# Side-chain chemistry at a binding site on ribosomal protein bS16

A surface that mixes positive charge with hydrocarbon and hydroxyl groups poses a chemical problem: every polar group that a binder covers loses water and needs a replacement partner, while every nonpolar contact must fit the available space. The target here is small ribosomal subunit protein bS16 from the Microgenomates group, and the binder is a 94-residue minibinder. All structures are predicted, and every outcome comes from scoring their interfaces, with nothing measured.

Target sequence: MSVRIRLKRVGKKDRATYRIIAIDKREKRDGKALDTIGFYDPTLNPNKVQFDQKKLDRWVSHGAIISDSVRQIIKA

Starting binder: QSEEELDELEEEIEEEVVRKVKNAKSLEEAKEVLINALKKYPDSEVSYLQDLAKIGGLDEKFPDKAKEYRKEIQKELQELKELIRRLKRIFLNQ

The predicted pose of the binder on its target:
């Protein structure tokens, strides 16, 4: 399985927020996520992160690789 | 269309910038990471590179001056991006 857990940038150019998604590393399906796990808003202080731990654990148990960015914001 | 190409590029930029900022031992080193990322990926938005620096822990590693230094980095990155944009126009117009 070549699934990555990564951030997908959304929102306005200078006010971006990020979704935490599962995506197939090799597939170029117009950025279609396999699943949406959570979100991250760096514009807030403290910055805001919300994610579904059960979804994350399930993907990881099936071999998904968590990106460094996601690791930093969820501190897992 | 170009958003999809940026999405692929953002995965590459994310791995490089966040990891290198996380490992940077000084604010100057972190600045070099962002400058090099913009040189390598010149279509990257400056605000995105700054978000990646924040994700990489810049504020936590250097809490005393991080906000002021980010403003300095912002100016330098914006100037570099504008220079790259100008050079591309000159090249394409020939």
């Amino acid at each position: 399985m070549s699934v990555r857990i990564r951030l997908k940038r959304v929102g306005k150019k200078d006010r971006a927020t990020y979704r935490i998604i599962a995506i197939d590393k090799r597939e170029k399906r117009d950025g279609k996520a396999l699943d949406t796990i959570g979100f991250y808003d760096p514009t807030l202080n403290p910055n805001k992160v919300q994610f579904d731990q059960k979804k994350l654990d399930r993907w990881v148990s099936h071999g998904a690789i968590i990106s460094d960015s996601v690791r930093q914001i969820i501190k897992a | 269309q170009s958003e999809e190409e940026l999405d692929e590029l953002e995965e590459e930029i994310e791995e490089e910038v966040v990891r290198k900022v996380k490992n940077a031992k000084s604010l100057e080193e972190a600045k070099e990471v962002l400058i090099n990322a913009l040189k390598k990926y010149p279509d990257s938005e400056v605000s995105y590179l700054q978000d990646l620096a924040k994700i990489g822990g810049l504020d936590e590693k250097f809490p005393d001056k991080a906000k002021e230094y980010r403003k300095e980095i912002q100016k330098e990155l914006q100037e570099l991006k504008e220079l790259i944009r100008r050079l591309k126009r000159i090249f394409l117009n020939q």

The binder meets the target through helix 1, helix 3 and the loop preceding helix 3. Each mutant is compared with the parent sequence, meaning the best design up to that point. Residues belong to the binder unless assigned to the target.

## Helix 1 and the contacts around helix 3

The first mutant is p.Glu14Ile, in helix 1, where the glutamate hydrogen-bonds to target Ser67 and Ser69 and rests against the latter. The modelled interface improves greatly, and this mutant becomes the parent sequence. Ile14 lies against target Tyr18, while Glu15 gives up its salt bridge to target Arg4 and takes over the serine hydrogen bonds. Val18 loses contact with target Asp68. The exchange probably adds nonpolar burial while keeping the serines paired.

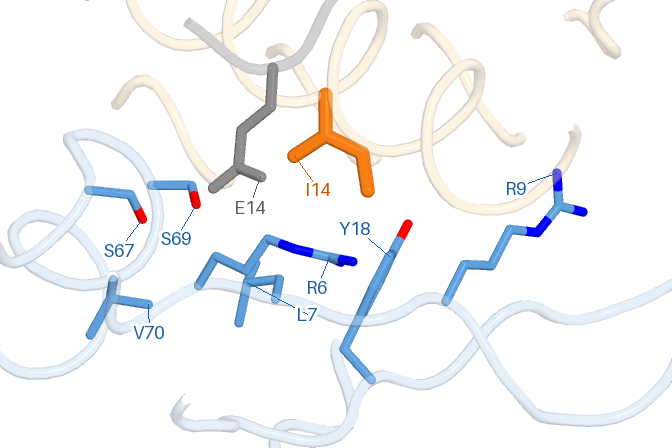
Close-up of p.Glu14Ile with target Leu7, Tyr18, Ser67 and Ser69, showing the old side chain in gray, the new one in orange and target residues in blue. The close-ups each come from a single predicted structure, whose polar contacts are dashed; some don't hold up in repeat predictions, and the text doesn't count them.

In p.Glu4Ile + p.Glu45Lys + p.Leu52Met, all the original contacts are marginal: Glu4 in helix 1 grazes target Lys28 and Arg29, loop residue Glu45 grazes target Arg9 and Lys13, and Leu52 in helix 3 grazes target Tyr18. The combination is predicted to be strongly deleterious, and no reliable binding mode emerges. A lysine facing basic residues could be repelled, although its effect is not isolated.

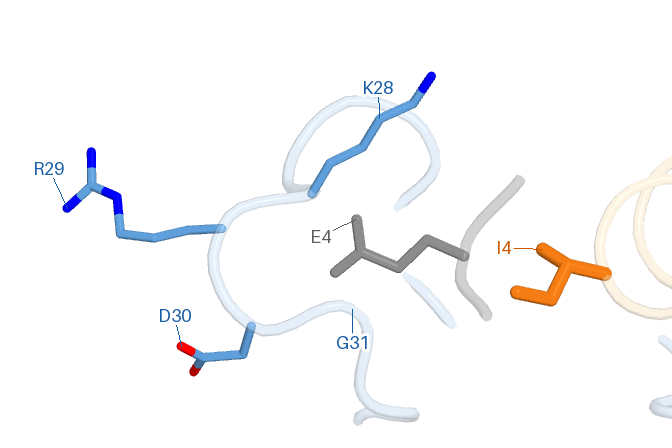
The p.Glu4Ile substitution beside target Lys28, Arg29 and Asp30, with the mutant overlaid on the parent's pose.

The substitution p.Asp51Asn neutralizes a helix 3 residue that sits against target Pro42. The modelled interaction gets weaker. Asn51 keeps that contact, and Ile14 and Tyr48 pick up target Leu7 and Ala16, respectively, but Lys54 loses its hydrogen bond to the backbone of target Pro42. The carboxylate may help orient this lysine.

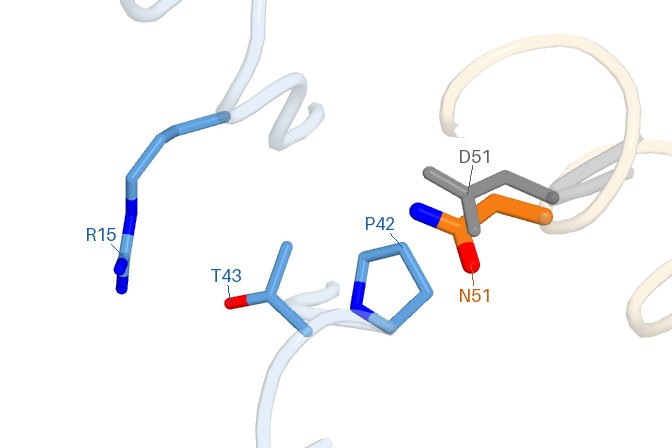
The p.Asp51Asn substitution near target Arg15, Pro42 and Thr43.

## The face opposite the basic strand

Glu11 in helix 1 forms salt bridges with target Arg4 and Arg6 and packs against the latter. With p.Glu11Gln, the modelled interface deteriorates sharply. Glutamine preserves the packing and hydrogen-bonds to the backbone of target Leu7, but a neutral amide appears to be poor compensation for the lost ion pairs.

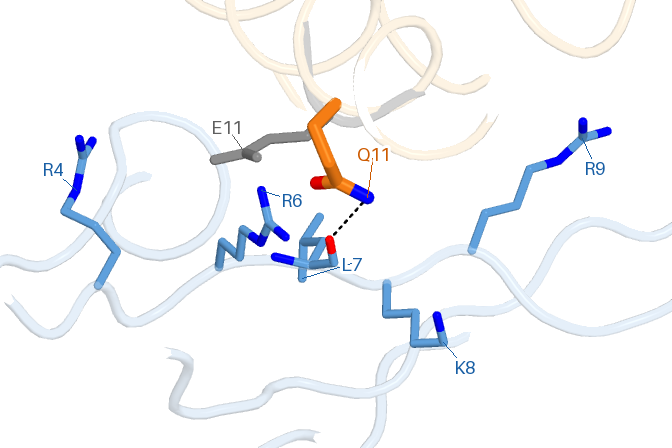
The p.Glu11Gln substitution with target Arg4, Arg6 and Leu7.

Next, p.Asp7Trp + p.Glu45Tyr + p.Glu60Gln replaces Asp7, a helix 1 salt-bridge partner of target Arg6 and Lys8, together with the lightly engaged Glu45 and a loop glutamate that has no persistent contact. This mutant is far inferior by the score and cannot be placed with confidence. Lost negative charge and added aromatic bulk are both plausible causes.

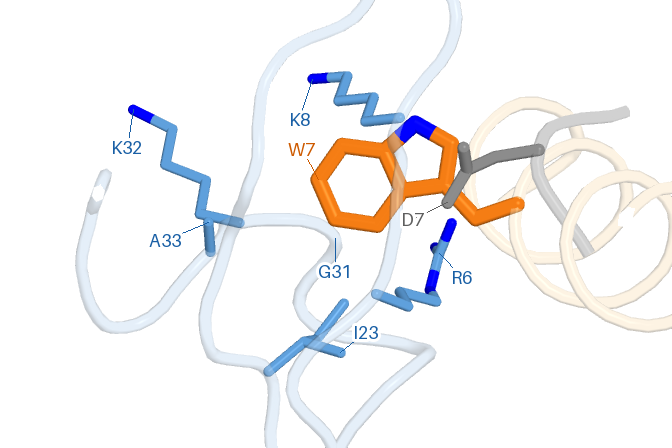
The p.Asp7Trp substitution near target Arg6, Lys8 and Ile23.

The mutant p.Asp7Gln changes only that partner of target Arg6 and Lys8. The modelled interaction becomes much weaker. Gln7 merely leans on target Lys8, and Glu45 comes close to the like-charged target Asp14. Both results at position 7 suggest that its carboxylate matters.

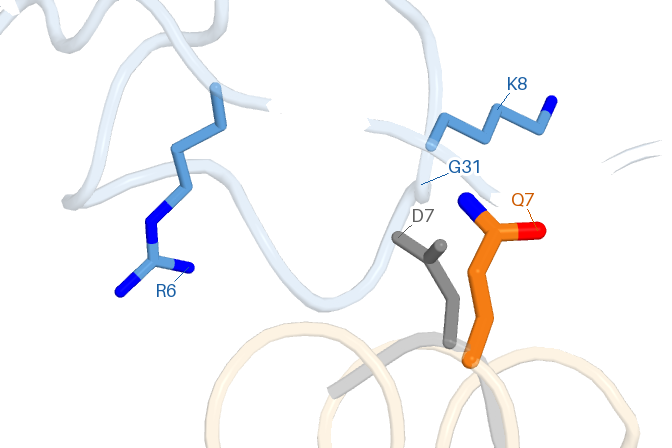
The p.Asp7Gln substitution with target Arg6 and Lys8.

## Contacts along the target's C-terminal helix

In p.Leu52Ile + p.Gly56Thr + p.Glu60Ser, Leu52 starts out brushing target Tyr18, Gly56 in helix 3 makes a backbone hydrogen bond to target Gln72, and Glu60 has no regular partner. The set is predicted to be highly deleterious, leaving the binding mode uncertain. Both new helix residues are β-branched and might distort helix 3, and threonine could crowd the space that glycine leaves open.

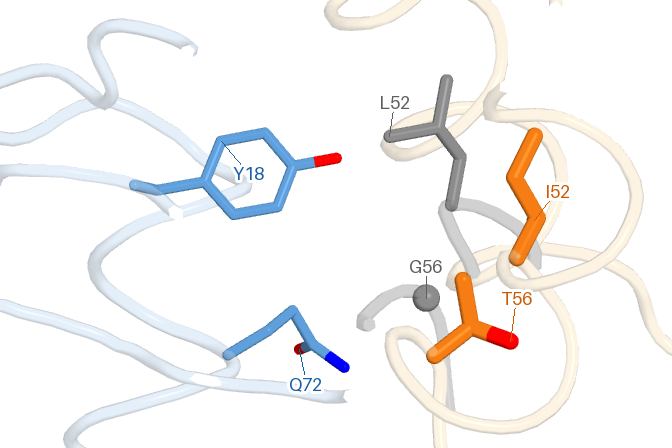
The p.Gly56Thr and p.Leu52Ile substitutions with target Tyr18 and Gln72, overlaid on the parent's pose.

Val18 of helix 1 rests on target Ser69, and p.Val18Phe enlarges it. The modelled interface deteriorates severely, with no dependable arrangement of the chains. There is probably too little room for a ring against the target helix.

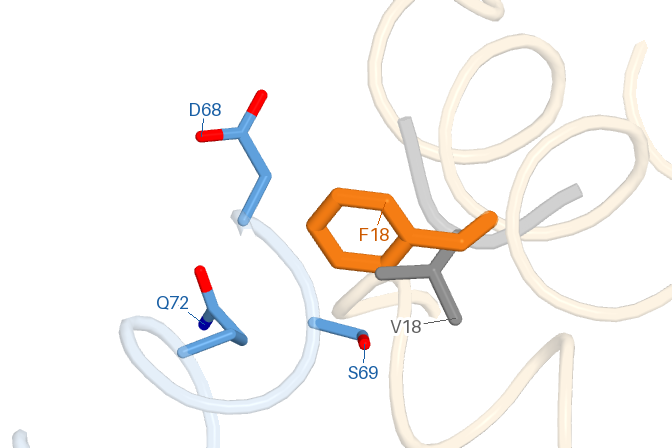
The p.Val18Phe substitution beside target Asp68, Ser69 and Gln72.

The substitution p.Glu15Gln alters the residue that hydrogen-bonds to target Ser67 and to both the side chain and backbone of target Ser69. By the score it is far inferior, and its placement is unresolved. Despite its similar shape, glutamine trades an accepting oxygen for a donor group, which likely suits this cluster of hydroxyl and backbone donors poorly.

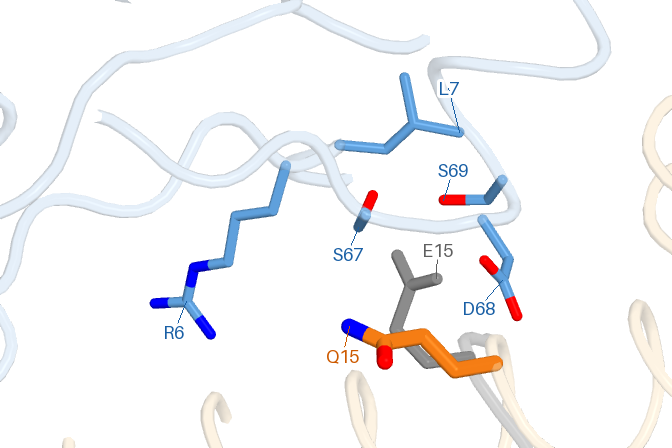
The p.Glu15Gln substitution with target Ser67, Asp68 and Ser69.

The same serine-bound glutamate changes in p.Glu15His + p.Tyr48Phe + p.Glu60Lys, along with Tyr48, which packs from helix 3 against target Arg9 and Tyr18, and the unpaired Glu60. The modelled interaction gets much weaker. Phe48 retains its packing, but His15 and Lys60 find no lasting partners. The Asp7 bridge to target Lys8 and the Gly56 hydrogen bond disappear, and Glu45 approaches target Asp14. Given the glutamine result, loss of Glu15 is the leading suspect.

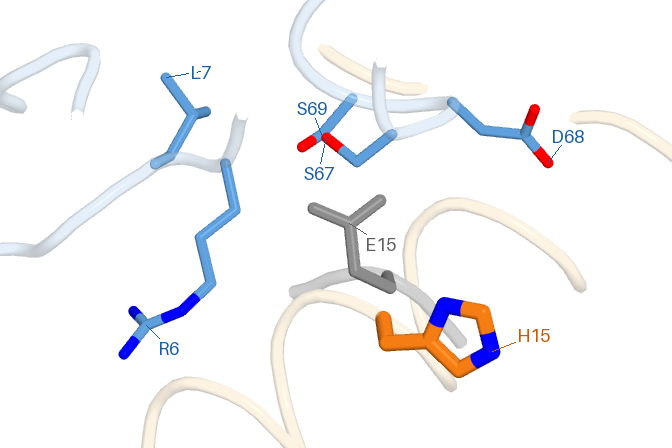
The p.Glu15His substitution with target Ser67, Asp68 and Ser69.

## The surroundings of target Arg9 and its strand

Of the residues replaced in p.Gln1Glu + p.Glu45Ser + p.Arg70Phe, N-terminal Gln1 and helix 4 residue Arg70 make no sustained target contact, while Glu45 skims target Arg9 and Lys13. The mutant is predicted to be strongly deleterious and has no trustworthy pose. These sparse contacts do not explain so large an effect, though charge at position 45 may contribute.

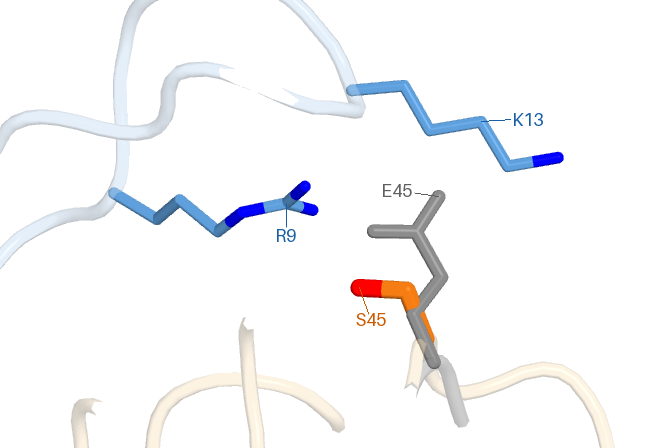
The p.Glu45Ser substitution near target Arg9 and Lys13.

On its own, p.Tyr48Phe removes the hydroxyl from the ring that lies against target Arg9 and Tyr18. The modelled interface improves, and the substitution joins the parent sequence. The contacts are unchanged, so they offer no direct explanation; phenylalanine may avoid the cost of desolvating a hydroxyl. This result also points to the other substitutions in the earlier Phe48 combination as the source of its decline.

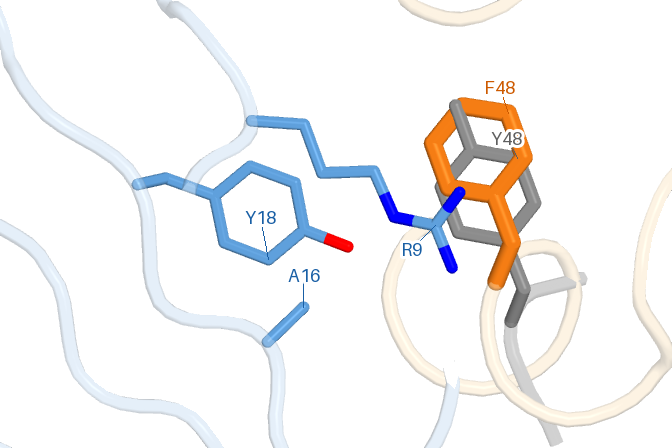
The p.Tyr48Phe substitution with target Arg9, Ala16 and Tyr18.

The mutant p.Glu11Asp + p.Glu12Ile + p.Lys22Val lies entirely in helix 1. In the current parent, Glu11 packs on target Arg6 and pairs with target Arg6 and Lys25, Glu12 has no stable contact, and Lys22 lies against target Gln72. The mutant is superior by the score, and all its substitutions are carried forward. Asp11 bridges target Arg4 and Arg6, Ile12 remains unengaged, and Val22 keeps the contact with target Gln72, although the Gly56 hydrogen bond is lost. A shorter acid may fit the arginines well, and removing a lysine may suit a basic target, but the credit cannot be divided.

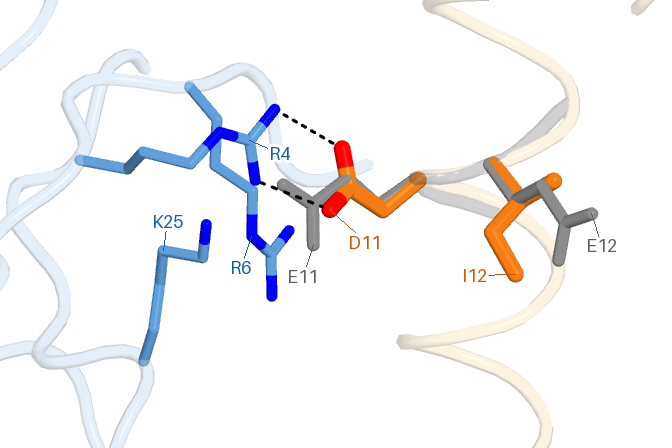
The p.Glu11Asp and p.Glu12Ile substitutions with target Arg4, Arg6 and Lys25.

In p.Glu10Asn + p.Ser47Leu + p.Phe48Met, Glu10 of helix 1 initially packs and pairs with target Arg9. Ser47 of helix 3 hydrogen-bonds to target Asp14 and the backbone of target Lys13, and Phe48 covers target Arg9 and Tyr18. The modelled interface deteriorates greatly. Asn10 hardly reaches target Arg9, Leu47 only packs on target Asp14, and Met48 keeps target Arg9 but loses target Tyr18. Asp11 also releases target Arg4, and Ile55 leaves target Leu7. The polar and aromatic losses probably add up.

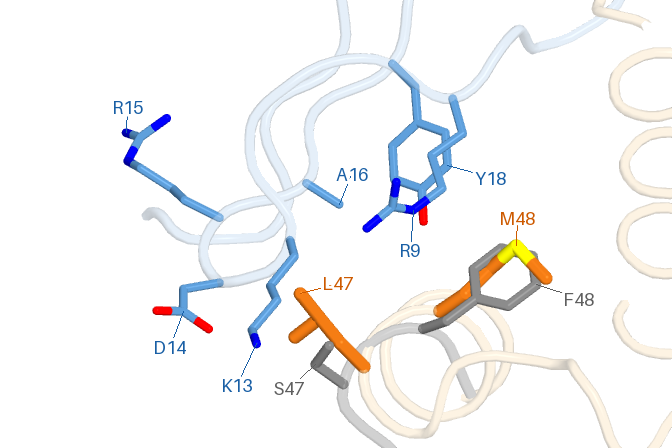
The p.Ser47Leu and p.Phe48Met substitutions with target Arg9, Lys13, Asp14 and Tyr18.

In this parent, Glu45 forms a salt bridge with target Arg9 and packs on target Lys13; p.Glu45Tyr puts an aromatic ring in its place. The modelled interaction is far weaker, and no convincing complex forms. Every mutant lacking this glutamate fares poorly, consistent with a need for negative charge here, although only tyrosine is tested alone.

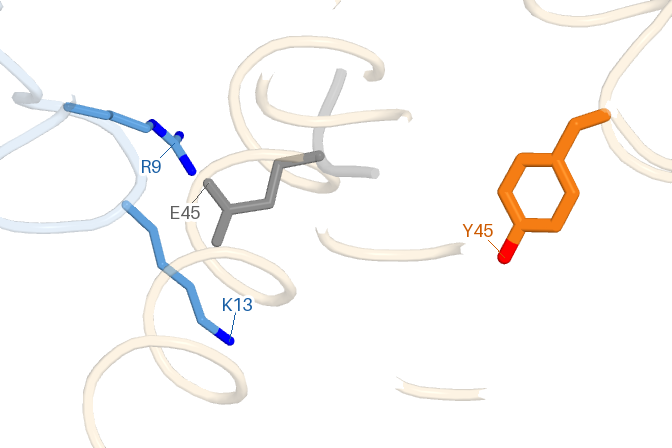
The p.Glu45Tyr substitution near target Arg9 and Lys13, overlaid on the parent's pose.

The combination p.Asp7Ser + p.Glu10Arg + p.Asp11Tyr replaces the acids paired with target Arg6 and Lys8, with target Arg9, and with target Arg4 and Arg6, respectively. It is predicted to be severely deleterious, with no well-defined orientation on the target. Removing these carboxylates and adding an arginine probably destroys the charge match to the strand.

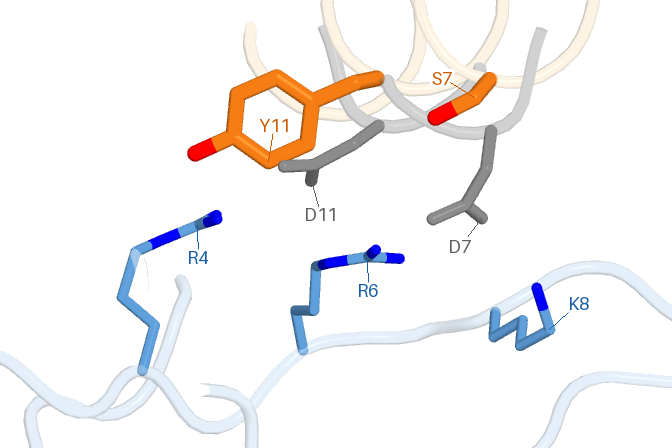
The p.Asp11Tyr and p.Asp7Ser substitutions with target Arg4, Arg6 and Lys8, overlaid on the parent's pose.

## What the site asks of a binder

The best design carries p.Glu11Asp + p.Glu12Ile + p.Glu14Ile + p.Lys22Val + p.Tyr48Phe. It is far superior to the starting binder by the score, and its interface is predicted with confidence.

Final binder: QSEEELDELEDIIIEEVVRKVVNAKSLEEAKEVLINALKKYPDSEVSFLQDLAKIGGLDEKFPDKAKEYRKEIQKELQELKELIRRLKRIFLNQ

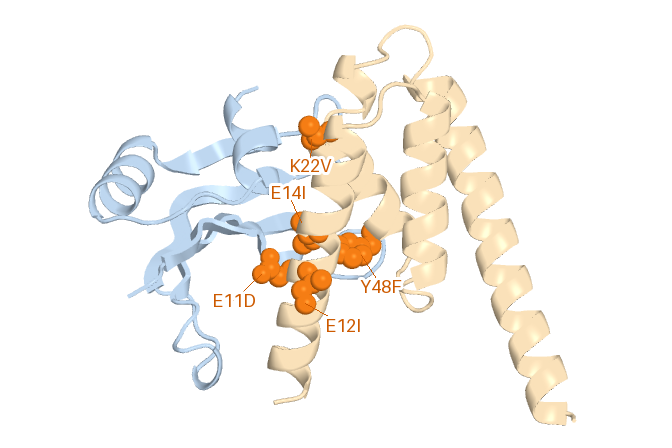
The whole final complex, with the target in pale blue, the binder in pale orange and side chains that differ from the start as orange spheres.

The predictions favor carboxylates at positions 7, 10, 11 and 45, facing target Arg4, Arg6, Lys8 and Arg9, although position 10 is varied only in combinations. They also favor Glu15 as an acceptor for target Ser67, Ser69 and the nearby backbone.

Between these polar anchors, the preferred side chains are nonpolar: Ile14, which ends up against target Leu7, Phe48 over target Arg9 and Tyr18, and a compact Val18 against target Ser69. The unvaried Ile55 extends this patch to target Tyr40 and Ile73. At the rim, the models support keeping Asp51, and Ser47 and Lys54 supply hydrogen bonds to the target's loops.

The changes that the predictions disfavor are swapping the contacting acids for neutral amides, introducing bulk at position 18 and, less certainly, placing positive charge opposite the basic strand.